# An antibody Fv against the loops of TsaE

A loop phenylalanine of TsaE, a tRNA threonylcarbamoyladenosine biosynthesis protein, sits between the heavy and light chains of this Fv, touched by both.

Target: MNFGSHETTGPDQTRHIGNTLGKTLSGGEVLAITGDLGAGKTCLIQGIAQGLGIASSDITSPTFTLIHEHEGRIPLFHIDLYRLEKPTEVEAIGLEEYFSRDGVTAIEWAERATPLLPQNRVDITLSHEGGNNRRITITKKGEL

Starting Fv: VH: EVTLKESGPALVKPTQTLTLTCTFSGFSLSEPNGEVGWIRQPPGKALEWLANILWVDVEFYNPSLKNRLTISKDTSKNQVVLTMTNMDPVDTATYYCARFTKEGFDVWGQGTMVTVSS VL: DIQMTQSPSSLSASVGDRVTITCLASEDVDGRLAWYQQKPGKAPKLLIYAADNLESGVPSRFSGSGSGTDYTLTISSLQPEDFATYYCQQGMSGSLTFGGGTKVEIK

That residue is target F64. Nearby, target R83 forms a salt bridge with heavy E35, and target D80 with light R32. Numbering is sequential along each chain; binder residues are labelled heavy or light, and unlabelled ones belong to the target. All structures and outcomes here are computed, not measured. Each mutant is compared with the parent sequence, the best design so far.

## Heavy CDR2 and the R83 loop

The first mutant combines heavy F60I, where the ring rests on R83 and L84, with light D28W, where the aspartate lies against L37. The modelled interaction gets weaker. No reliable pose emerges, so contacts cannot explain why.

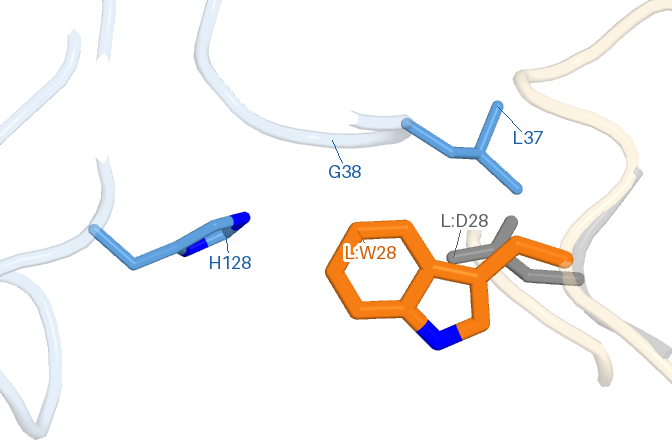
Light D28W, overlaid on the earlier pose, is shown with the old side chain gray, the new orange, and target L37, G38 and H128 blue. Throughout, dashed lines are the polar contacts of just the one model drawn; a bond that most other predictions lack is treated as absent in the text.

Heavy N33D, heavy F60N and light S93A come next. Heavy N33 touches T65 and hydrogen-bonds to the I67 backbone, heavy F60 covers R83 and L84, and light S93 grazes Y82 and R83. The result is a predicted loss, with a placement too uncertain to interpret.

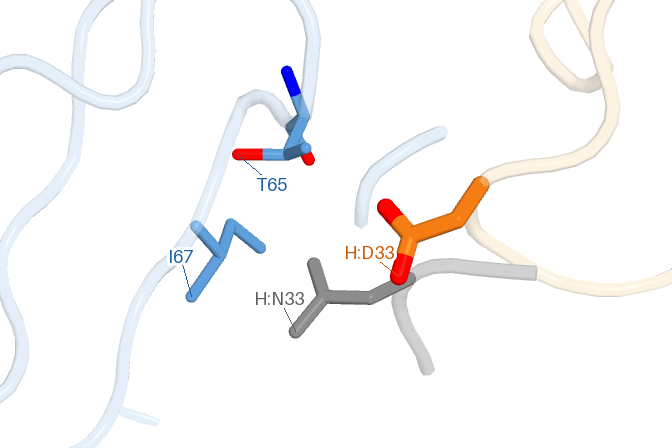
Heavy N33D is shown beside target T65 and I67.

Another mutant replaces the same ring through heavy F60T, adding heavy P32V, at a proline that brushes Y98, and light S93E, beside Y82 and R83. It scores below the parent sequence, again without a trustworthy pose. All three mutants remove the heavy F60 ring, a plausible but unisolated cause.

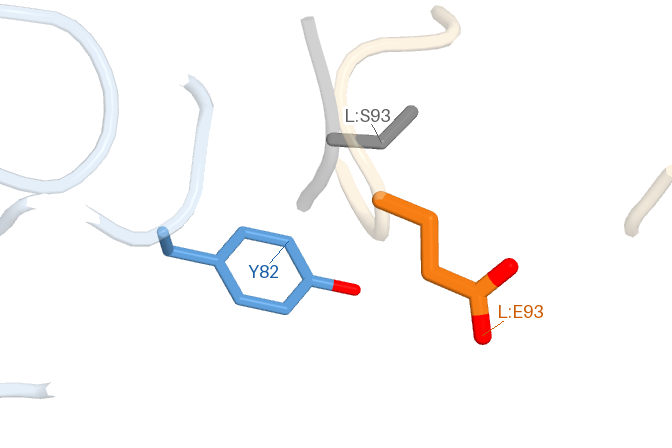
Light S93E is shown near target Y82.

Heavy F60W, alone, enlarges the ring over R83 and L84. This brings a predicted gain and is carried forward. The tryptophan keeps both contacts and also packs against and hydrogen-bonds to E89, probably profiting from its broader face and indole NH. The pose shifts too: heavy F100 reaches R83, while light R32 loses its hydrogen bonds to S61 and T63.

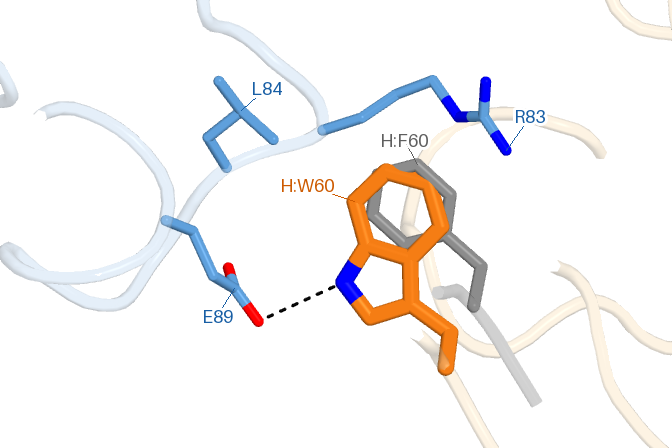
Heavy F60W is shown with target R83, L84 and E89.

## The CDR3 loops and the I67 strand

Heavy P32E, heavy K102N and light M92F arrive together. The proline skims Y98, the lysine lies on F64 and pairs with its backbone, and the methionine touches L37. The modelled interaction gets much stronger, and all three are kept. Heavy E32 hydrogen-bonds to Y98 and meets I67 and E69, despite the latter's like charge. Heavy N102 keeps the backbone pairing and contacts T63 and T65, while light F92 spans L37, Y82 and W109, a natural setting for an aromatic ring. Any of them may contribute.

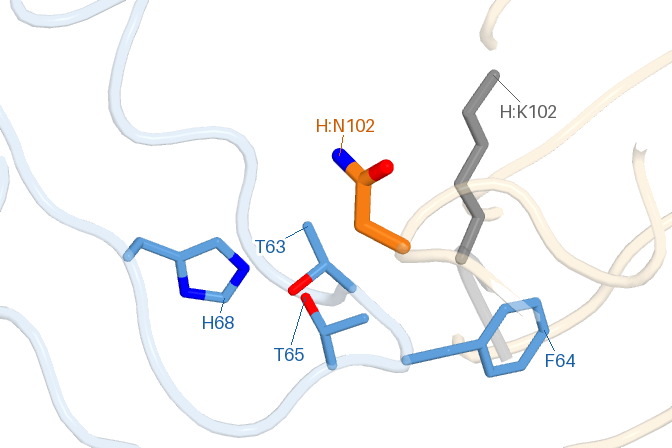
Heavy K102N is shown along target T63, F64, T65 and H68.

Light Q89I and light G94S alter residues that only graze F64 and R83, respectively. The mutant scores above the parent sequence and replaces it. Light I89 has no persistent target contact, light S94 brushes R83 and E85, and heavy W60 regains packing on E89 that the previous step had lost. These small changes do not clearly explain the predicted gain.

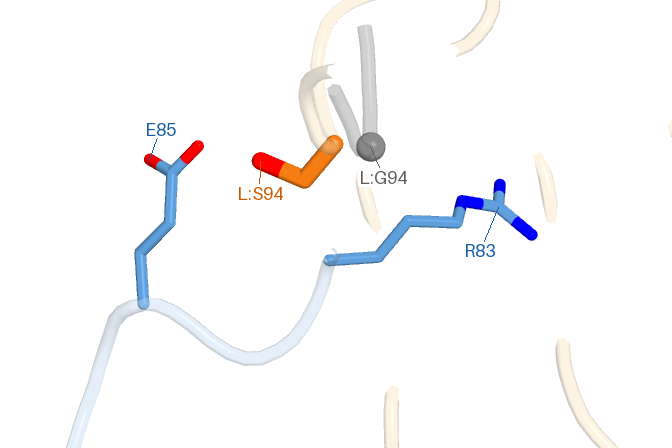
Light G94S is shown near target R83 and E85.

Heavy E32P, W60Y and E103R replace the glutamate at I67, E69 and Y98, the tryptophan on R83, L84 and E89, and a glutamate skimming F64. A predicted loss follows. Proline merely brushes Y98, and arginine F64. Tyrosine hydrogen-bonds to E89 and the R83 backbone but no longer packs against R83 or L84. Reduced packing at heavy 32 and 60 may be responsible.

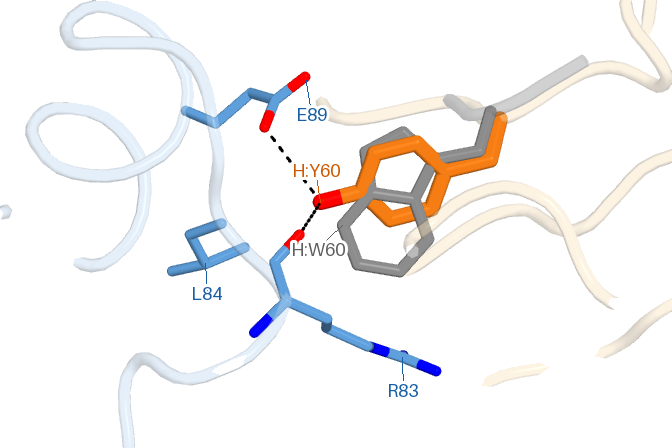
Heavy W60Y is shown against target R83, L84 and E89.

Heavy N33D now appears alone, changing the amide that lies on T65 and I67 and bonds to the I67 backbone. The modelled interaction gets much weaker. Aspartate hardly reaches I67, and heavy E32, W55 and W60 each lose some packing. Asparagine probably donates a hydrogen bond that a carboxylate cannot.

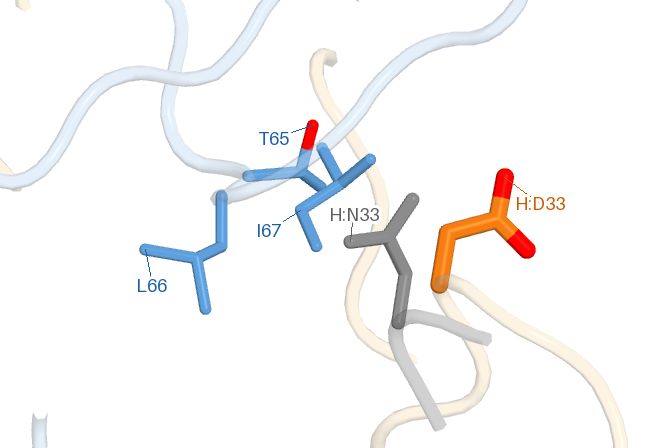
Heavy N33D is shown with target T65, L66 and I67.

## The light chain around L37 and Y82

Light D30R, R32V and L96Q follow. Light D30 touches L37 and light L96 grazes R83, while light R32 bridges to D80, bonds to the T63 backbone and lies against P62, F64 and Y82. The predicted loss is large. Light positions 30 and 96 keep their contacts, but valine retains only F64, and backbone bonds from heavy N102 to F64 and light G91 to Y82 disappear. Losing the arginine's reach and charge is the likeliest cause.

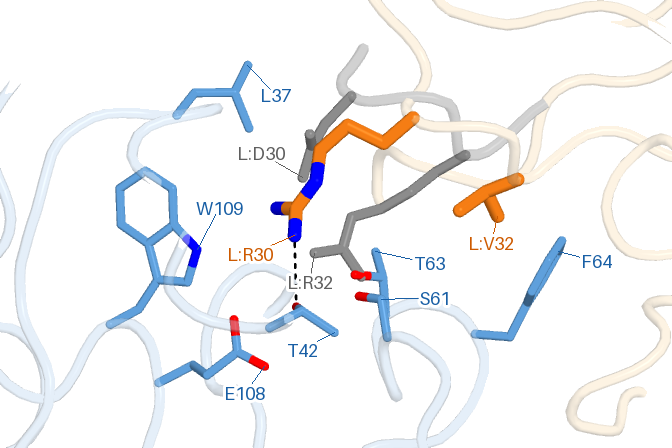
Light R32V and D30R are shown with target residues including L37, T63 and F64.

Light G31A changes a glycine just touching P62, and light F92I the ring on L37, Y82 and W109. The pair scores below the parent sequence. Alanine settles on P62, but isoleucine misses W109, and Y82 loses its contacts with light R32 and G91. A branched side chain may fill this patch less well.

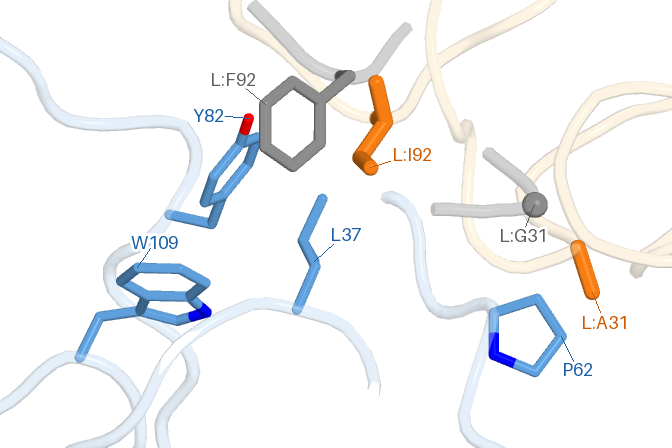
Light F92I and G31A are shown among target L37, P62, Y82 and W109.

Heavy W60R, heavy N102K and light F92M change the residues on R83, L84 and E89, on T63 through T65, and on L37, Y82 and W109, respectively. Predicted binding weakens sharply. Arginine forms a salt bridge with E89 and bonds to the R83 backbone, and lysine adds H68, but methionine only skims its patch. The new contacts apparently cannot replace the aromatic packing.

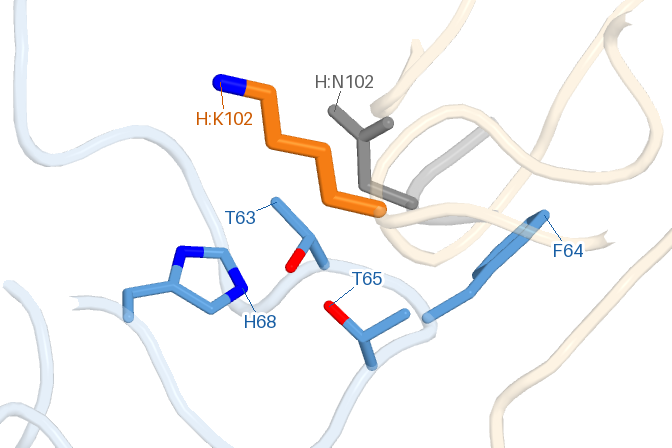
Heavy N102K is shown beside target T63, F64, T65 and H68.

## The helix edge and the surroundings of F64

Heavy V56M and F100W enlarge a valine on helical A92 and I93 and a phenylalanine on F64 and R83. This mutant scores far below the parent sequence. Crowding is conceivable, but there is no dependable pose to inspect.

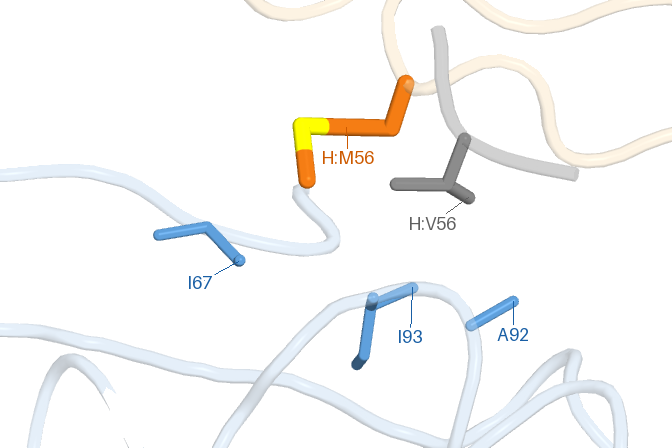
Heavy V56M is shown near target I67, A92 and I93.

At those same contacts, heavy V56Y and F100L put a ring by the helix and remove one from F64. A large predicted loss results, with the pose unresolved. Both mutants enlarge heavy V56, hinting at limited room there, though neither isolates it.

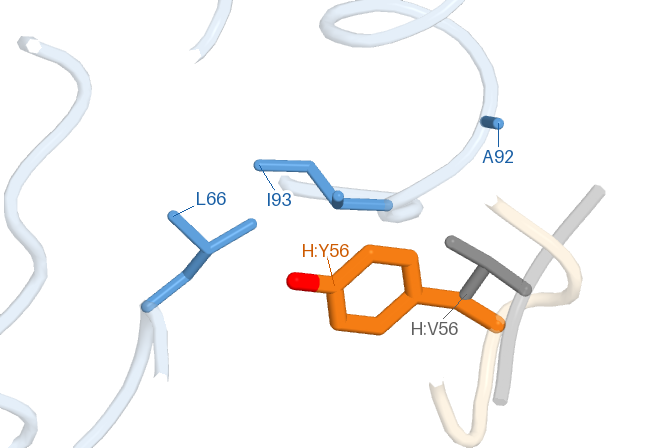
Heavy V56Y is shown with target L66, A92 and I93.

Heavy E35R reverses the charge paired with R83, heavy G104F replaces a glycine grazing F64, and light G91F replaces one that makes a backbone hydrogen bond with Y82. The modelled interaction becomes far weaker. Without a credible pose, repulsion from R83 and crowding at the glycines remain guesses.

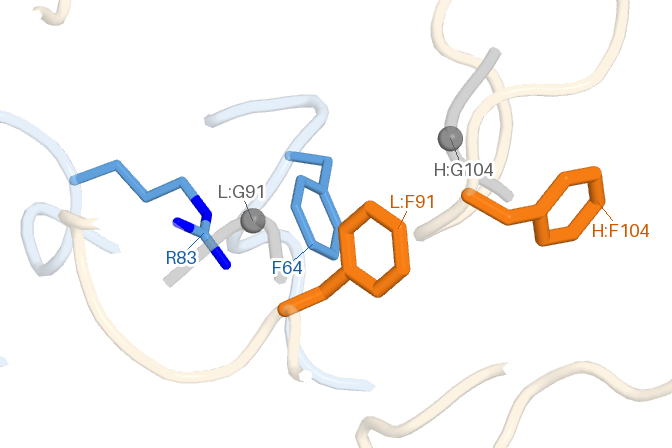
Light G91F and heavy G104F are shown around target F64 and R83.

Light D28F and A34R change residues resting on L37 and F64, respectively. They bring a large predicted loss. Both keep their partners, yet the heavy N102 and light G91 backbone bonds vanish and light F92 leaves W109. Perhaps an arginine beside F64 displaces its neighbours.

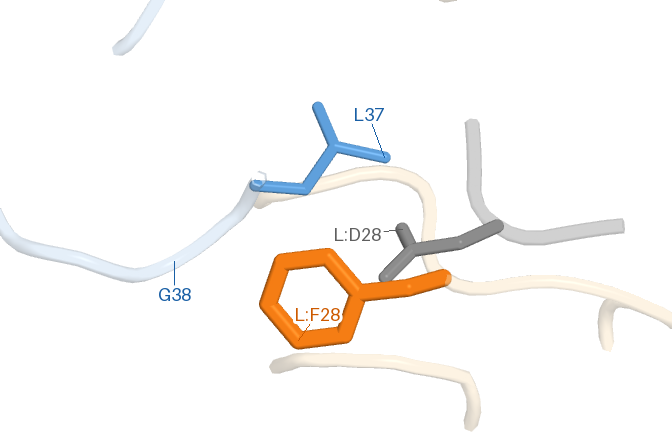
Light D28F is shown next to target L37 and G38.

Heavy F100W returns at the ring on F64 and R83, now with heavy E103T and light G31L, where the old residues brush F64 and P62. Predicted binding is essentially unchanged, and the parent sequence stays. Tryptophan adds a bond to the F64 backbone, threonine still grazes F64, and leucine packs against P62, while heavy N102 loses T63. Tryptophan thus seems tolerable, casting suspicion on heavy V56M in the earlier pairing.

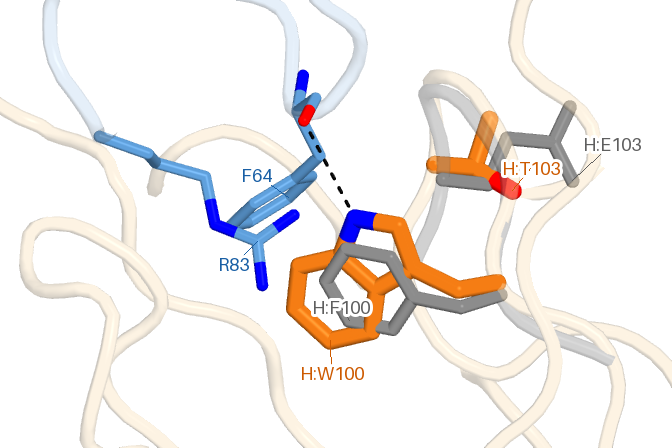
Heavy F100W and E103T are shown with target F64 and R83.

Heavy E32V, heavy F100I and light R32I replace the glutamate at I67, E69 and Y98, the ring on F64 and R83, and the arginine linking D80, Y82 and the F64 loop. The mutant scores below the parent sequence. Valine keeps only I67, heavy I100 scarcely meets F64, and light I32 holds just P62 and F64. Lost polar bonds and thinner packing probably share the blame.

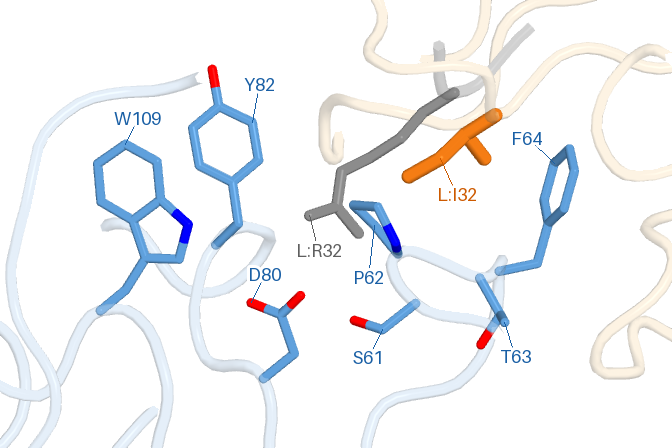
Light R32I is shown with target residues including P62, T63, F64, D80 and Y82.

## What the TsaE surface wants

The best design carries heavy P32E, F60W and K102N with light Q89I, M92F and G94S. It scores far above the start, and its interface is confidently predicted.

Final Fv: VH: EVTLKESGPALVKPTQTLTLTCTFSGFSLSEENGEVGWIRQPPGKALEWLANILWVDVEWYNPSLKNRLTISKDTSKNQVVLTMTNMDPVDTATYYCARFTNEGFDVWGQGTMVTVSS VL: DIQMTQSPSSLSASVGDRVTITCLASEDVDGRLAWYQQKPGKAPKLLIYAADNLESGVPSRFSGSGSGTDYTLTISSLQPEDFATYYCIQGFSSSLTFGGGTKVEIK

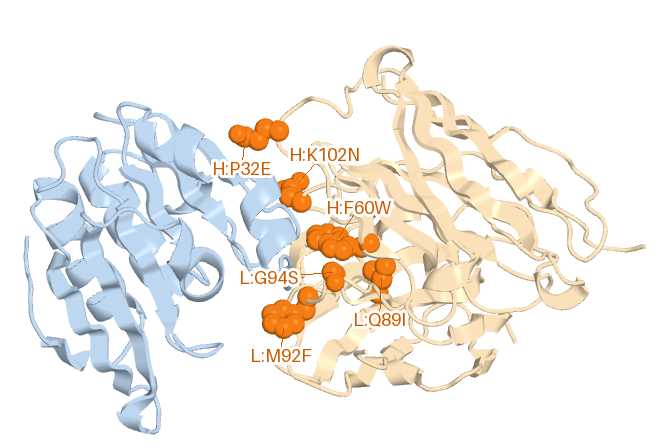
The whole final complex is shown with the target pale blue, the binder pale orange, and side chains that differ from the start as orange spheres.

The predictions most clearly favor tryptophan at heavy 60, across R83, L84 and E89, and asparagine over aspartate at heavy 33, against the I67 backbone. Single swaps support both.

Combined swaps suggest the rest: phenylalanine at light 92 for L37, Y82 and W109, an aromatic at heavy 100 for F64, arginine at light 32 for D80, and glutamate at heavy 35 for R83. Glutamate at heavy 32 and asparagine at heavy 102 fit the favored interface, bonding to Y98 and the F64 backbone.

The predictions disfavor stripping those rings or breaking those salt bridges. More tentatively, they argue against added bulk at heavy 56 and 104 and light 34 and 91, where small residues sit close to the target.